The target was a DUF4352 domain-containing protein from Bacillus.

Target sequence: MFKVLDVAVYNRQEEPITLNSNNFKLIDGTGREYHISNESQLVLKAANTATFKFGVLNPNENSEGNIVFDIPKNTQGLTLKVSGDMLDKGIELKVE

Starting nanobody, numbered sequentially along the chain: QVQLVESGGGLVQAGGSLRLSCAASGITFSSYALGWYRQAPGKERELVAGINGSTSQPYYADSVKGRFTISRDNAKNTVYLQMNSLKPEDTAVYYCAAFKVGRTLDIYWGQGTQVTVSS

Computed backbone of the complex, before any changes:
Amino acid sequence: MFKVLDVAVYNRQEEPITLNSNNFKLIDGTGREYHISNESQLVLKAANTATFKFGVLNPNENSEGNIVFDIPKNTQGLTLKVSGDMLDKGIELKVE
Amino acid sequence: QVQLVESGGGLVQAGGSLRLSCAASGITFSSYALGWYRQAPGKERELVAGINGSTSQPYYADSVKGRFTISRDNAKNTVYLQMNSLKPEDTAVYYCAAFKVGRTLDIYWGQGTQVTVSS
């Protein structure tokens, strides 16, 4: 199934950060990792939906929108991680 | 059971026209966004045109702008792709998709219809 998350990332660092789709991982209760679905990006673009905007995020700015993961039905224990060389401190992540 | 069935594909000479149709059963198109996609042999599937409800401007890929028109008829539960001024590079299998964004993304794909444009 395609799980939709409404995500906001706030840059509280003093320097710009760059957000790529590879920085986002969804992890289930068994430790299995899922990446953003490329199929979903093509679909969201067609719907003109508020898709999460990747790219450079300046200090004290936020980026928000929908990201989509392809996961098994009834998957439990889901945790979203945002990680990368410059992303482990000084950002805020909100998930709805 | 949800089914999307494309029709209207075929062989056409360059410069010609085709009209693709996609009829749905098991869902009501009026609550879904709709798209046409195509895939040529050895290439990845690409978005051709999209339409979200009756109030949104349709989306078109640059390669088809001015030549292709997407439309929907909610009473017939059908989406169309009018393809004019066809070129050999438009040759592909064309797929319709219906999708809805909520807490999950619901995506339904058709089986595809072949369009072949000869020079």

All structures and binding outcomes described here were predicted by computation, not measured.

The first variant, N52S/L105V, was inferior by the score to the starting design, which stayed the incumbent. Asn52 in CDR2 had hydrogen-bonded to the backbone of target Ala47. Leu105 in CDR3 had paired its backbone with target Phe2 and rested against target Phe2, Ser40, Val43 and Val68. Both replacements were shorter and may have fallen out of reach, but the variant could not be placed reliably.

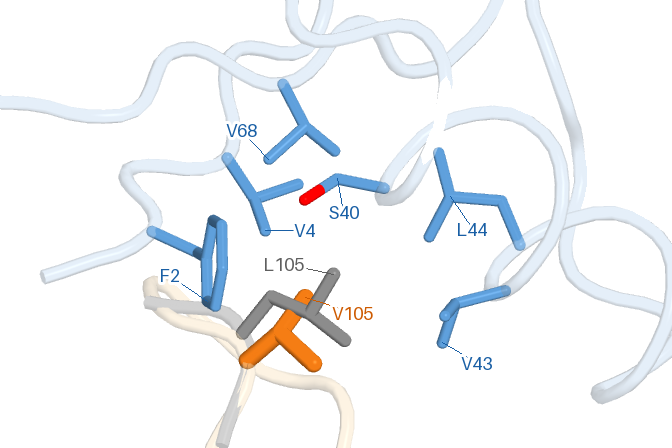
L105V, with the old side chain gray, the new one orange, and target residues including Phe2, Val43 and Val68 blue. In every panel, a dashed line is a polar contact in that particular model; a bond that most other predictions lack is treated as absent in the text.

R103V/L105W was also computed to be unfavorable, and its position on the target was uncertain. Arg103 in CDR3 had made a main-chain hydrogen bond with target Val4, which valine could in principle keep. That cast suspicion on the bulk of tryptophan in the leucine's site, though the two mutations were not separated.

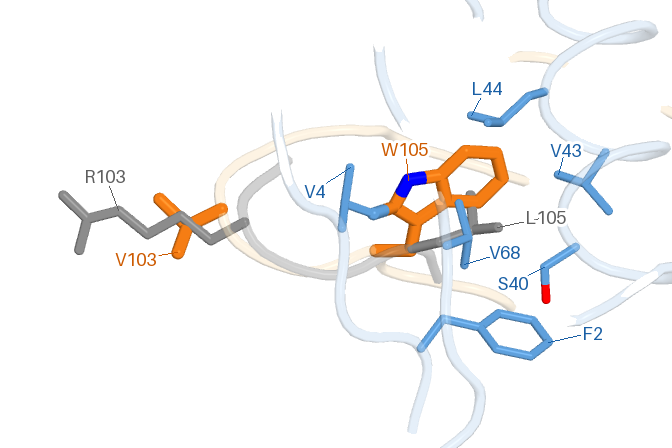
L105W and R103V beside target Phe2, Val4, Val43 and Val68.

L105D alone was far inferior by the score and gave no dependable model of the complex. Aspartate is close to leucine in size, so the likely problem was the cost of burying a charge among target Phe2, Val43 and Val68.

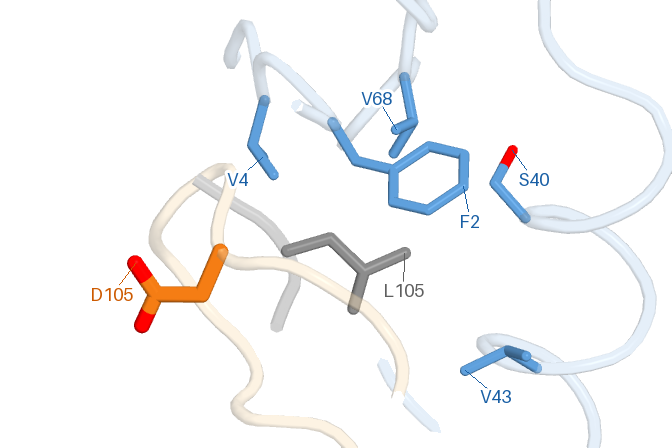
L105D overlaid on the earlier design's pose, with target Phe2, Ser40, Val43 and Val68.

Y59V/G102S was computed to be favorable and became the incumbent. Tyr59 in CDR2 had leaned on target Lys45, whereas the smaller valine met target Asn48. Position 102 in CDR3 only grazed target Val4, whether glycine or serine. In the framework, Tyr37 gained contact with target Val43 and Arg45 formed a salt bridge with target Glu39, suggesting that the nanobody had settled better along the target helix.

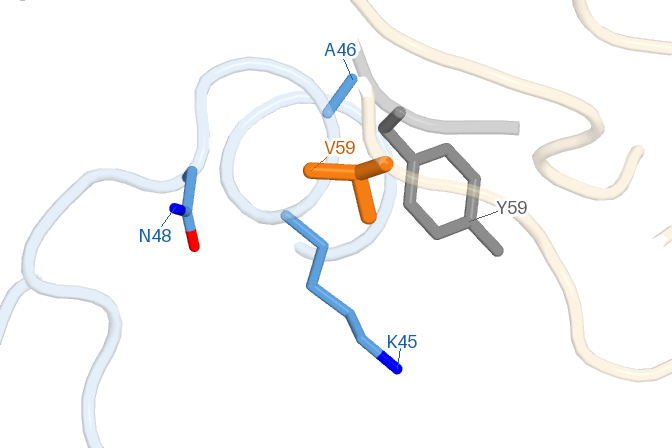
Y59V near target Lys45, Ala46 and Asn48.

F99D was computed to be strongly unfavorable. Phe99 in CDR3 had covered Val43, Ala46 and Ala47, a nonpolar patch well suited to a flat ring, along the target helix. No reliable placement emerged for the variant, presumably because a short carboxylate could neither cover that patch nor find a partner there.

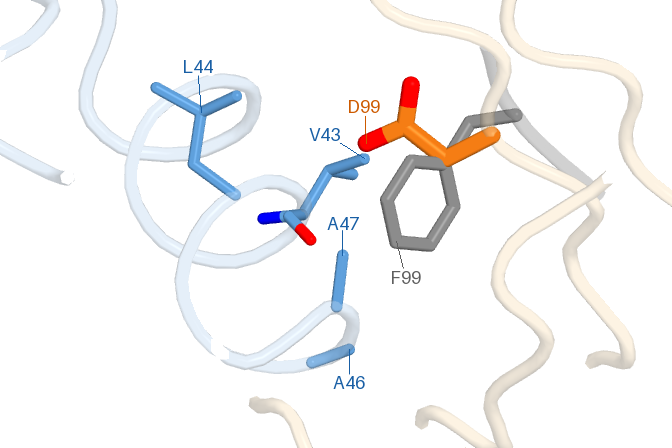
F99D superimposed on the earlier design's pose, with target Val43, Leu44, Ala46 and Ala47.

R103S was superior by the score and was carried forward. Serine kept the main-chain hydrogen bond with target Val4, so that bond did not need the long, charged arginine. Binder Tyr37 gained a hydrogen bond to the backbone of target Val43, and binder Phe99 reached target Leu44. In exchange, the salt bridge disappeared, and binder Ala33 and Val101 eased away from target Ala47 and Leu44, respectively. These mixed changes did not single out a cause for the gain.

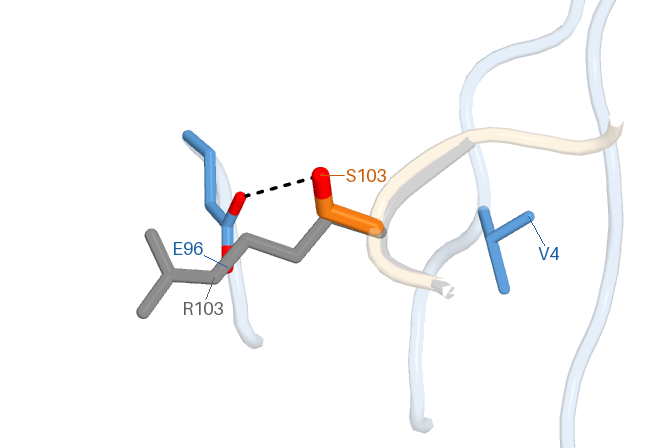
R103S with target Val4 and Glu96.

The score placed L34R/S103D as inferior to the new incumbent. Leu34 in CDR1 had brushed target Ala46, and arginine found no lasting contact, while Asp103 retained the backbone bond to target Val4. The nanobody shifted, so that its Tyr37 lost target Leu42 and Val43, its Leu47 picked up target Glu39 and Leu42, and its Ala33 returned to target Ala47. Either new charge could have prompted the movement.

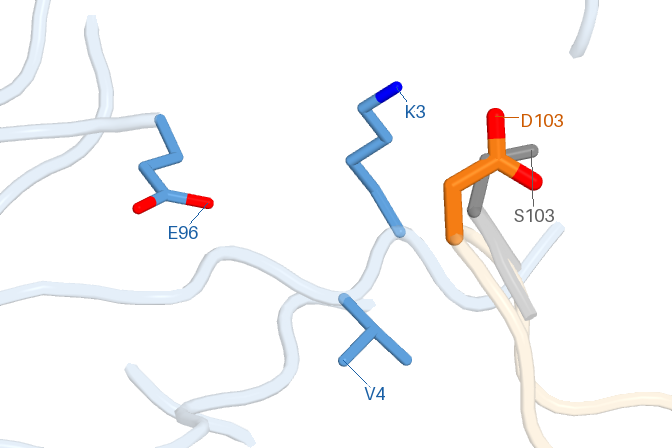
S103D with target Lys3, Val4 and Glu96.

V59D/F99I was far inferior by the score. Phe99 had spanned target Val43, Leu44, Ala46 and Ala47, but isoleucine reached only Val43. Binder position 59, by now peripheral, just skimmed target Lys45 as aspartate. Despite some new contacts elsewhere, framework Arg45 lost target Leu42, and framework Trp109 lost its hydrogen bond to target Glu39. Reduced coverage of the helix was a plausible cause, although Asp59 may have contributed.

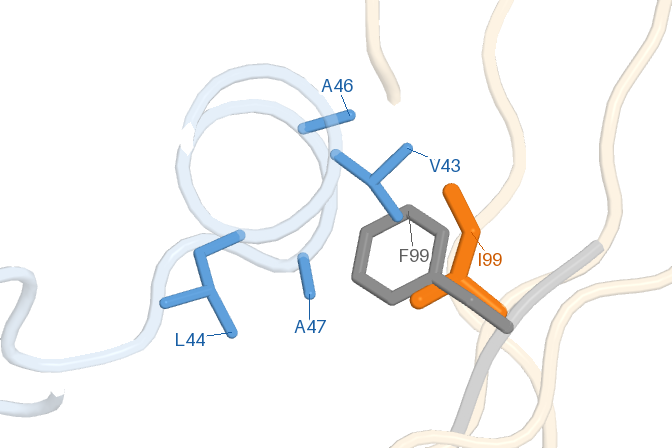
F99I against target Val43, Leu44, Ala46 and Ala47.

F99K/L105F was computed to be highly unfavorable, with no trustworthy pose. It put a charge in place of the ring on the helix and enlarged Leu105, which in this incumbent sat among target Ser40, Leu44 and Val68. Either change might have disrupted the nonpolar center of the interface.

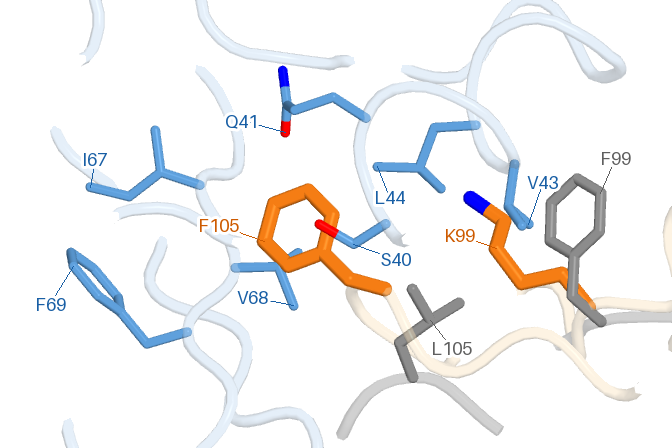
L105F and F99K laid onto the earlier design's pose, with target residues including Ser40, Val43, Leu44 and Val68.

The reversion V59Y proved far inferior by the score. Like valine, the restored tyrosine made only glancing contact with target Lys45 and Ala46. Binder Val101 regained target Leu44, but binder Arg45, Phe99 and Trp109 lost their contacts with target Leu42, Leu44 and Glu39, respectively. This single mutation showed that valine mattered in this background, perhaps through how the whole nanobody sat on the helix.

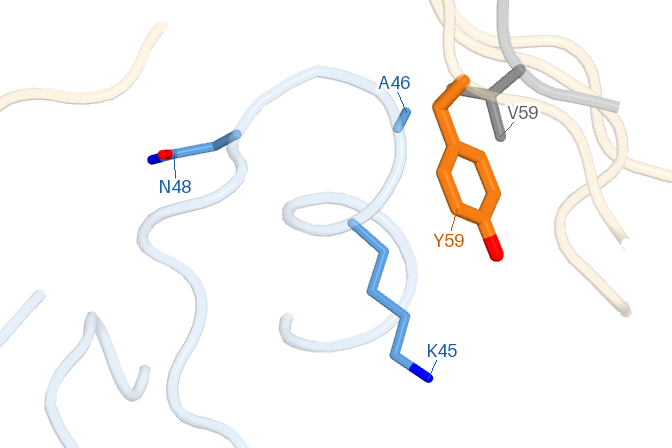
V59Y alongside target Lys45, Ala46 and Asn48.

For G50R/T104E, the computed result was strongly unfavorable. Gly50 in CDR2 had lain just against target Ala46, and Thr104 in CDR3 had lightly touched target Met1, Phe2 and Val4. Arginine may have lacked room, or glutamate may have suited its nonpolar neighbors poorly, but the model was too uncertain to say.

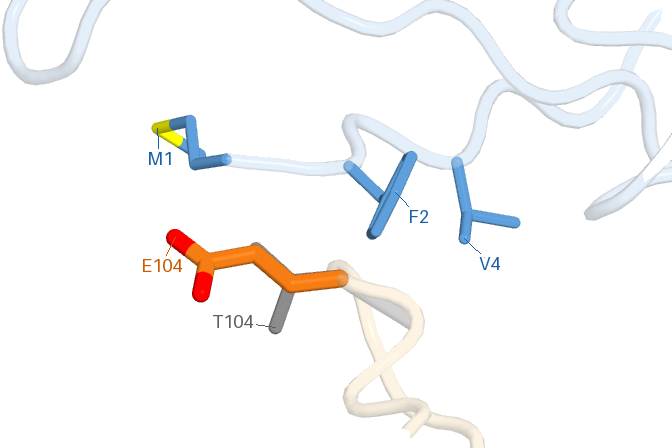
T104E next to target Met1, Phe2 and Val4.

G50F/L105V was likewise far inferior by the score. Phe50 made new contacts with target Ala46 and Ala47, but framework Tyr37 and Leu47 let go of target Val43 and Lys45, respectively, as though the ring had propped the surfaces apart. Val105 kept the backbone bond and touched target Phe2 and Val68, yet no longer reached target Ser40 or Leu44. Both mutations could have carried a cost.

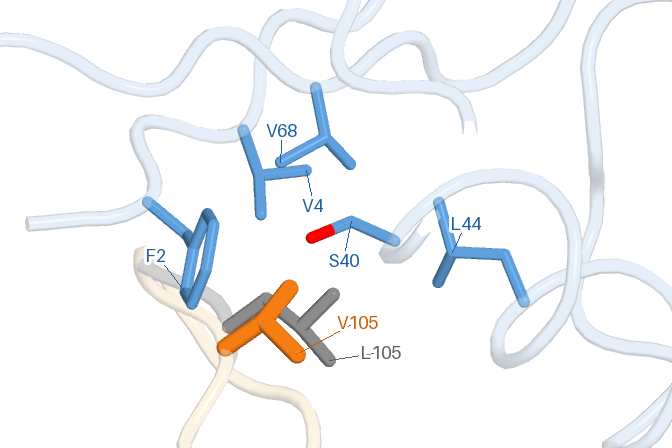
L105V among target Phe2, Val4, Ser40, Leu44 and Val68.

G50I/F99R was computed to be very unfavorable and could not be positioned with confidence. It added a branched side chain close to target Ala46 and brought a charge to the nonpolar patch beneath binder Phe99. The result agreed with earlier variants at both positions without isolating either.

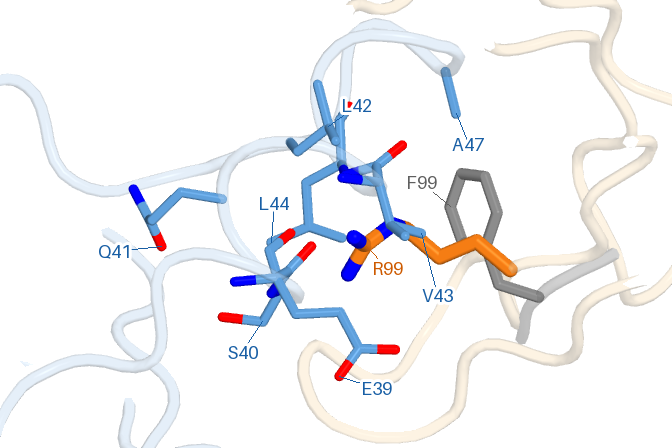
F99R overlaid on the earlier design's pose, with target Glu39 through Leu44 and Ala47.

A33G/N52Y was superior by the score and took over as the incumbent. Ala33 in CDR1 had only just reached target Ala47, and glycine made no consistent contact. Tyr52 gave up the asparagine's hydrogen bond to the backbone of target Ala47 but still lay against that residue. An aromatic face may have suited the alanine better, with glycine making room, though the contacts alone did not explain the gain.

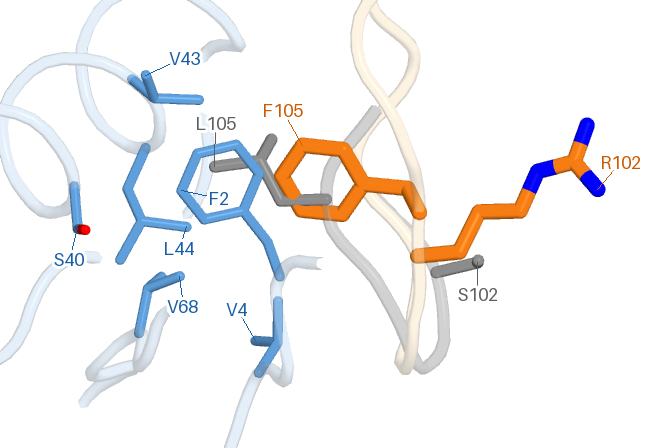
L105F and S102R with target Phe2, Val4, Leu44 and Val68.



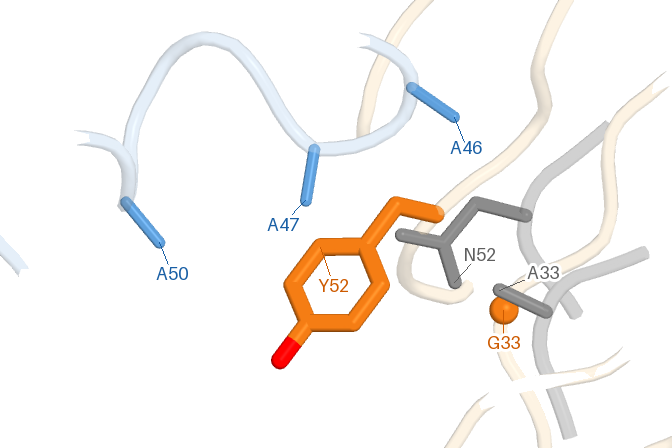
N52Y and A33G near target Ala46, Ala47 and Ala50.

Just before that variant, S102R/L105F had been far inferior by the score to the previous incumbent and had yielded no reliable complex. Ser102 had made only slight contact with target Val4, whereas Leu105 had fitted against target Ser40, Leu44 and Val68. A rigid ring may not have fitted there, but the added arginine could not be excluded as a cause.

F99M, made in the incumbent carrying A33G/N52Y, was computed to be strongly unfavorable. Methionine held target Val43 and Ala46 but lost Ala47. New contacts from binder Tyr37, Val59 and Val101 did not compensate. Since methionine is also nonpolar, the site seemed to need the breadth or rigidity of the ring as well.

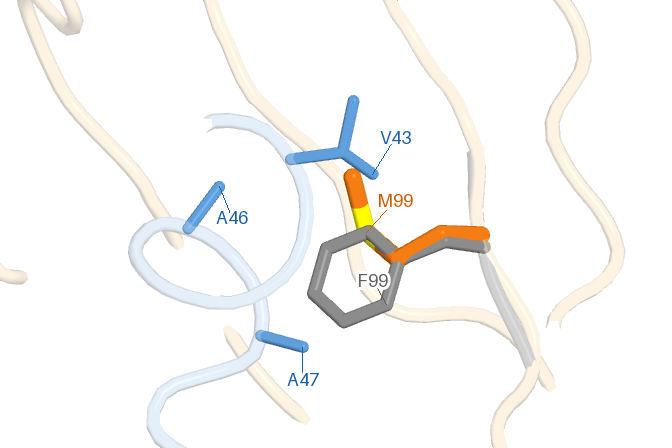
F99M facing target Val43, Ala46 and Ala47.

I51V/Q57E was essentially neutral by the score, and the incumbent was kept. In CDR2, position 51 remained at the fringe of target Ala46 and position 57 had no stable target contact before or after, so there was probably little for either mutation to alter.

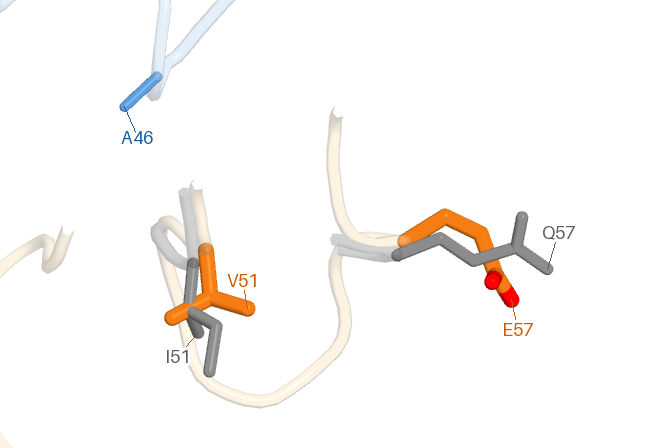
I51V and Q57E with target Ala46.

V59Y/T104G came out far inferior by the score. Tyr59 merely skimmed target Lys45, and Gly104 lost the threonine's faint contact with target Met1. Binder Ile107 gained target Ser40, but target Val4 lost both its contact with binder Val101 and its backbone bond with binder Ser103. Glycine may have loosened CDR3, although V59Y had already been costly on its own.

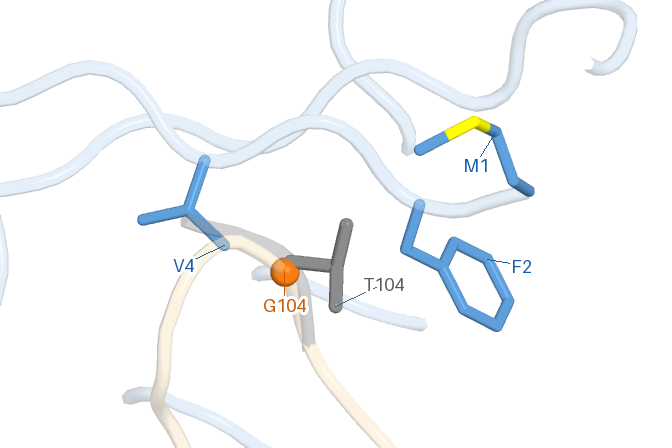
T104G beside target Met1, Phe2 and Val4.

The best design overall carried A33G/N52Y/Y59V/G102S/R103S. It was far superior to the start by the score, and its interface was predicted with moderate confidence.

Final sequence: QVQLVESGGGLVQAGGSLRLSCAASGITFSSYGLGWYRQAPGKERELVAGIYGSTSQPVYADSVKGRFTISRDNAKNTVYLQMNSLKPEDTAVYYCAAFKVSSTLDIYWGQGTQVTVSS

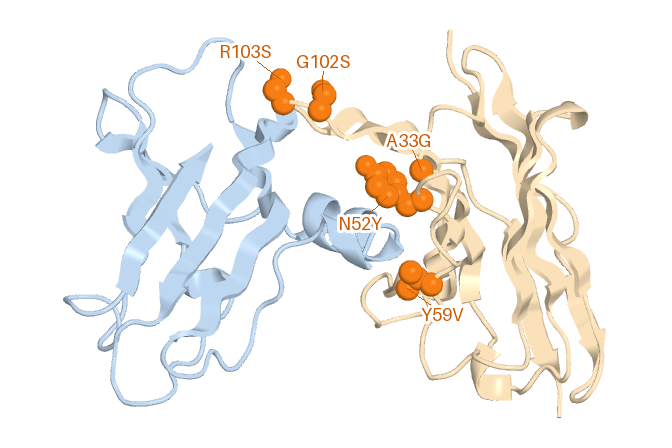
The final complex, with the target pale blue, the binder pale orange and the side chains that differ from the start as orange spheres.

The predictions favored a binder that covered the nonpolar face of the target helix while pairing its CDR3 backbone with target Phe2 and Val4. On the binder, that meant phenylalanine at 99 over target Val43, Ala46 and Ala47, leucine at 105 reaching target Ser40, Leu44 and Val68, and nonpolar Val101 and Ile107 alongside. Position 103 bonded through its backbone and did better as serine than as arginine. Framework Tyr37, Arg45, Leu47 and Trp109 lined the helix, though none was mutated.

At the binder's rim, the predictions preferred valine to tyrosine at 59 and supported Tyr52 with Gly33 as a pair. They argued against charge at 99 or 105 and against replacing the ring at 99 with a nonaromatic chain. Resizing Leu105, enlarging Gly50 and replacing Thr104 also looked best avoided, although those changes were seen only in combination with others.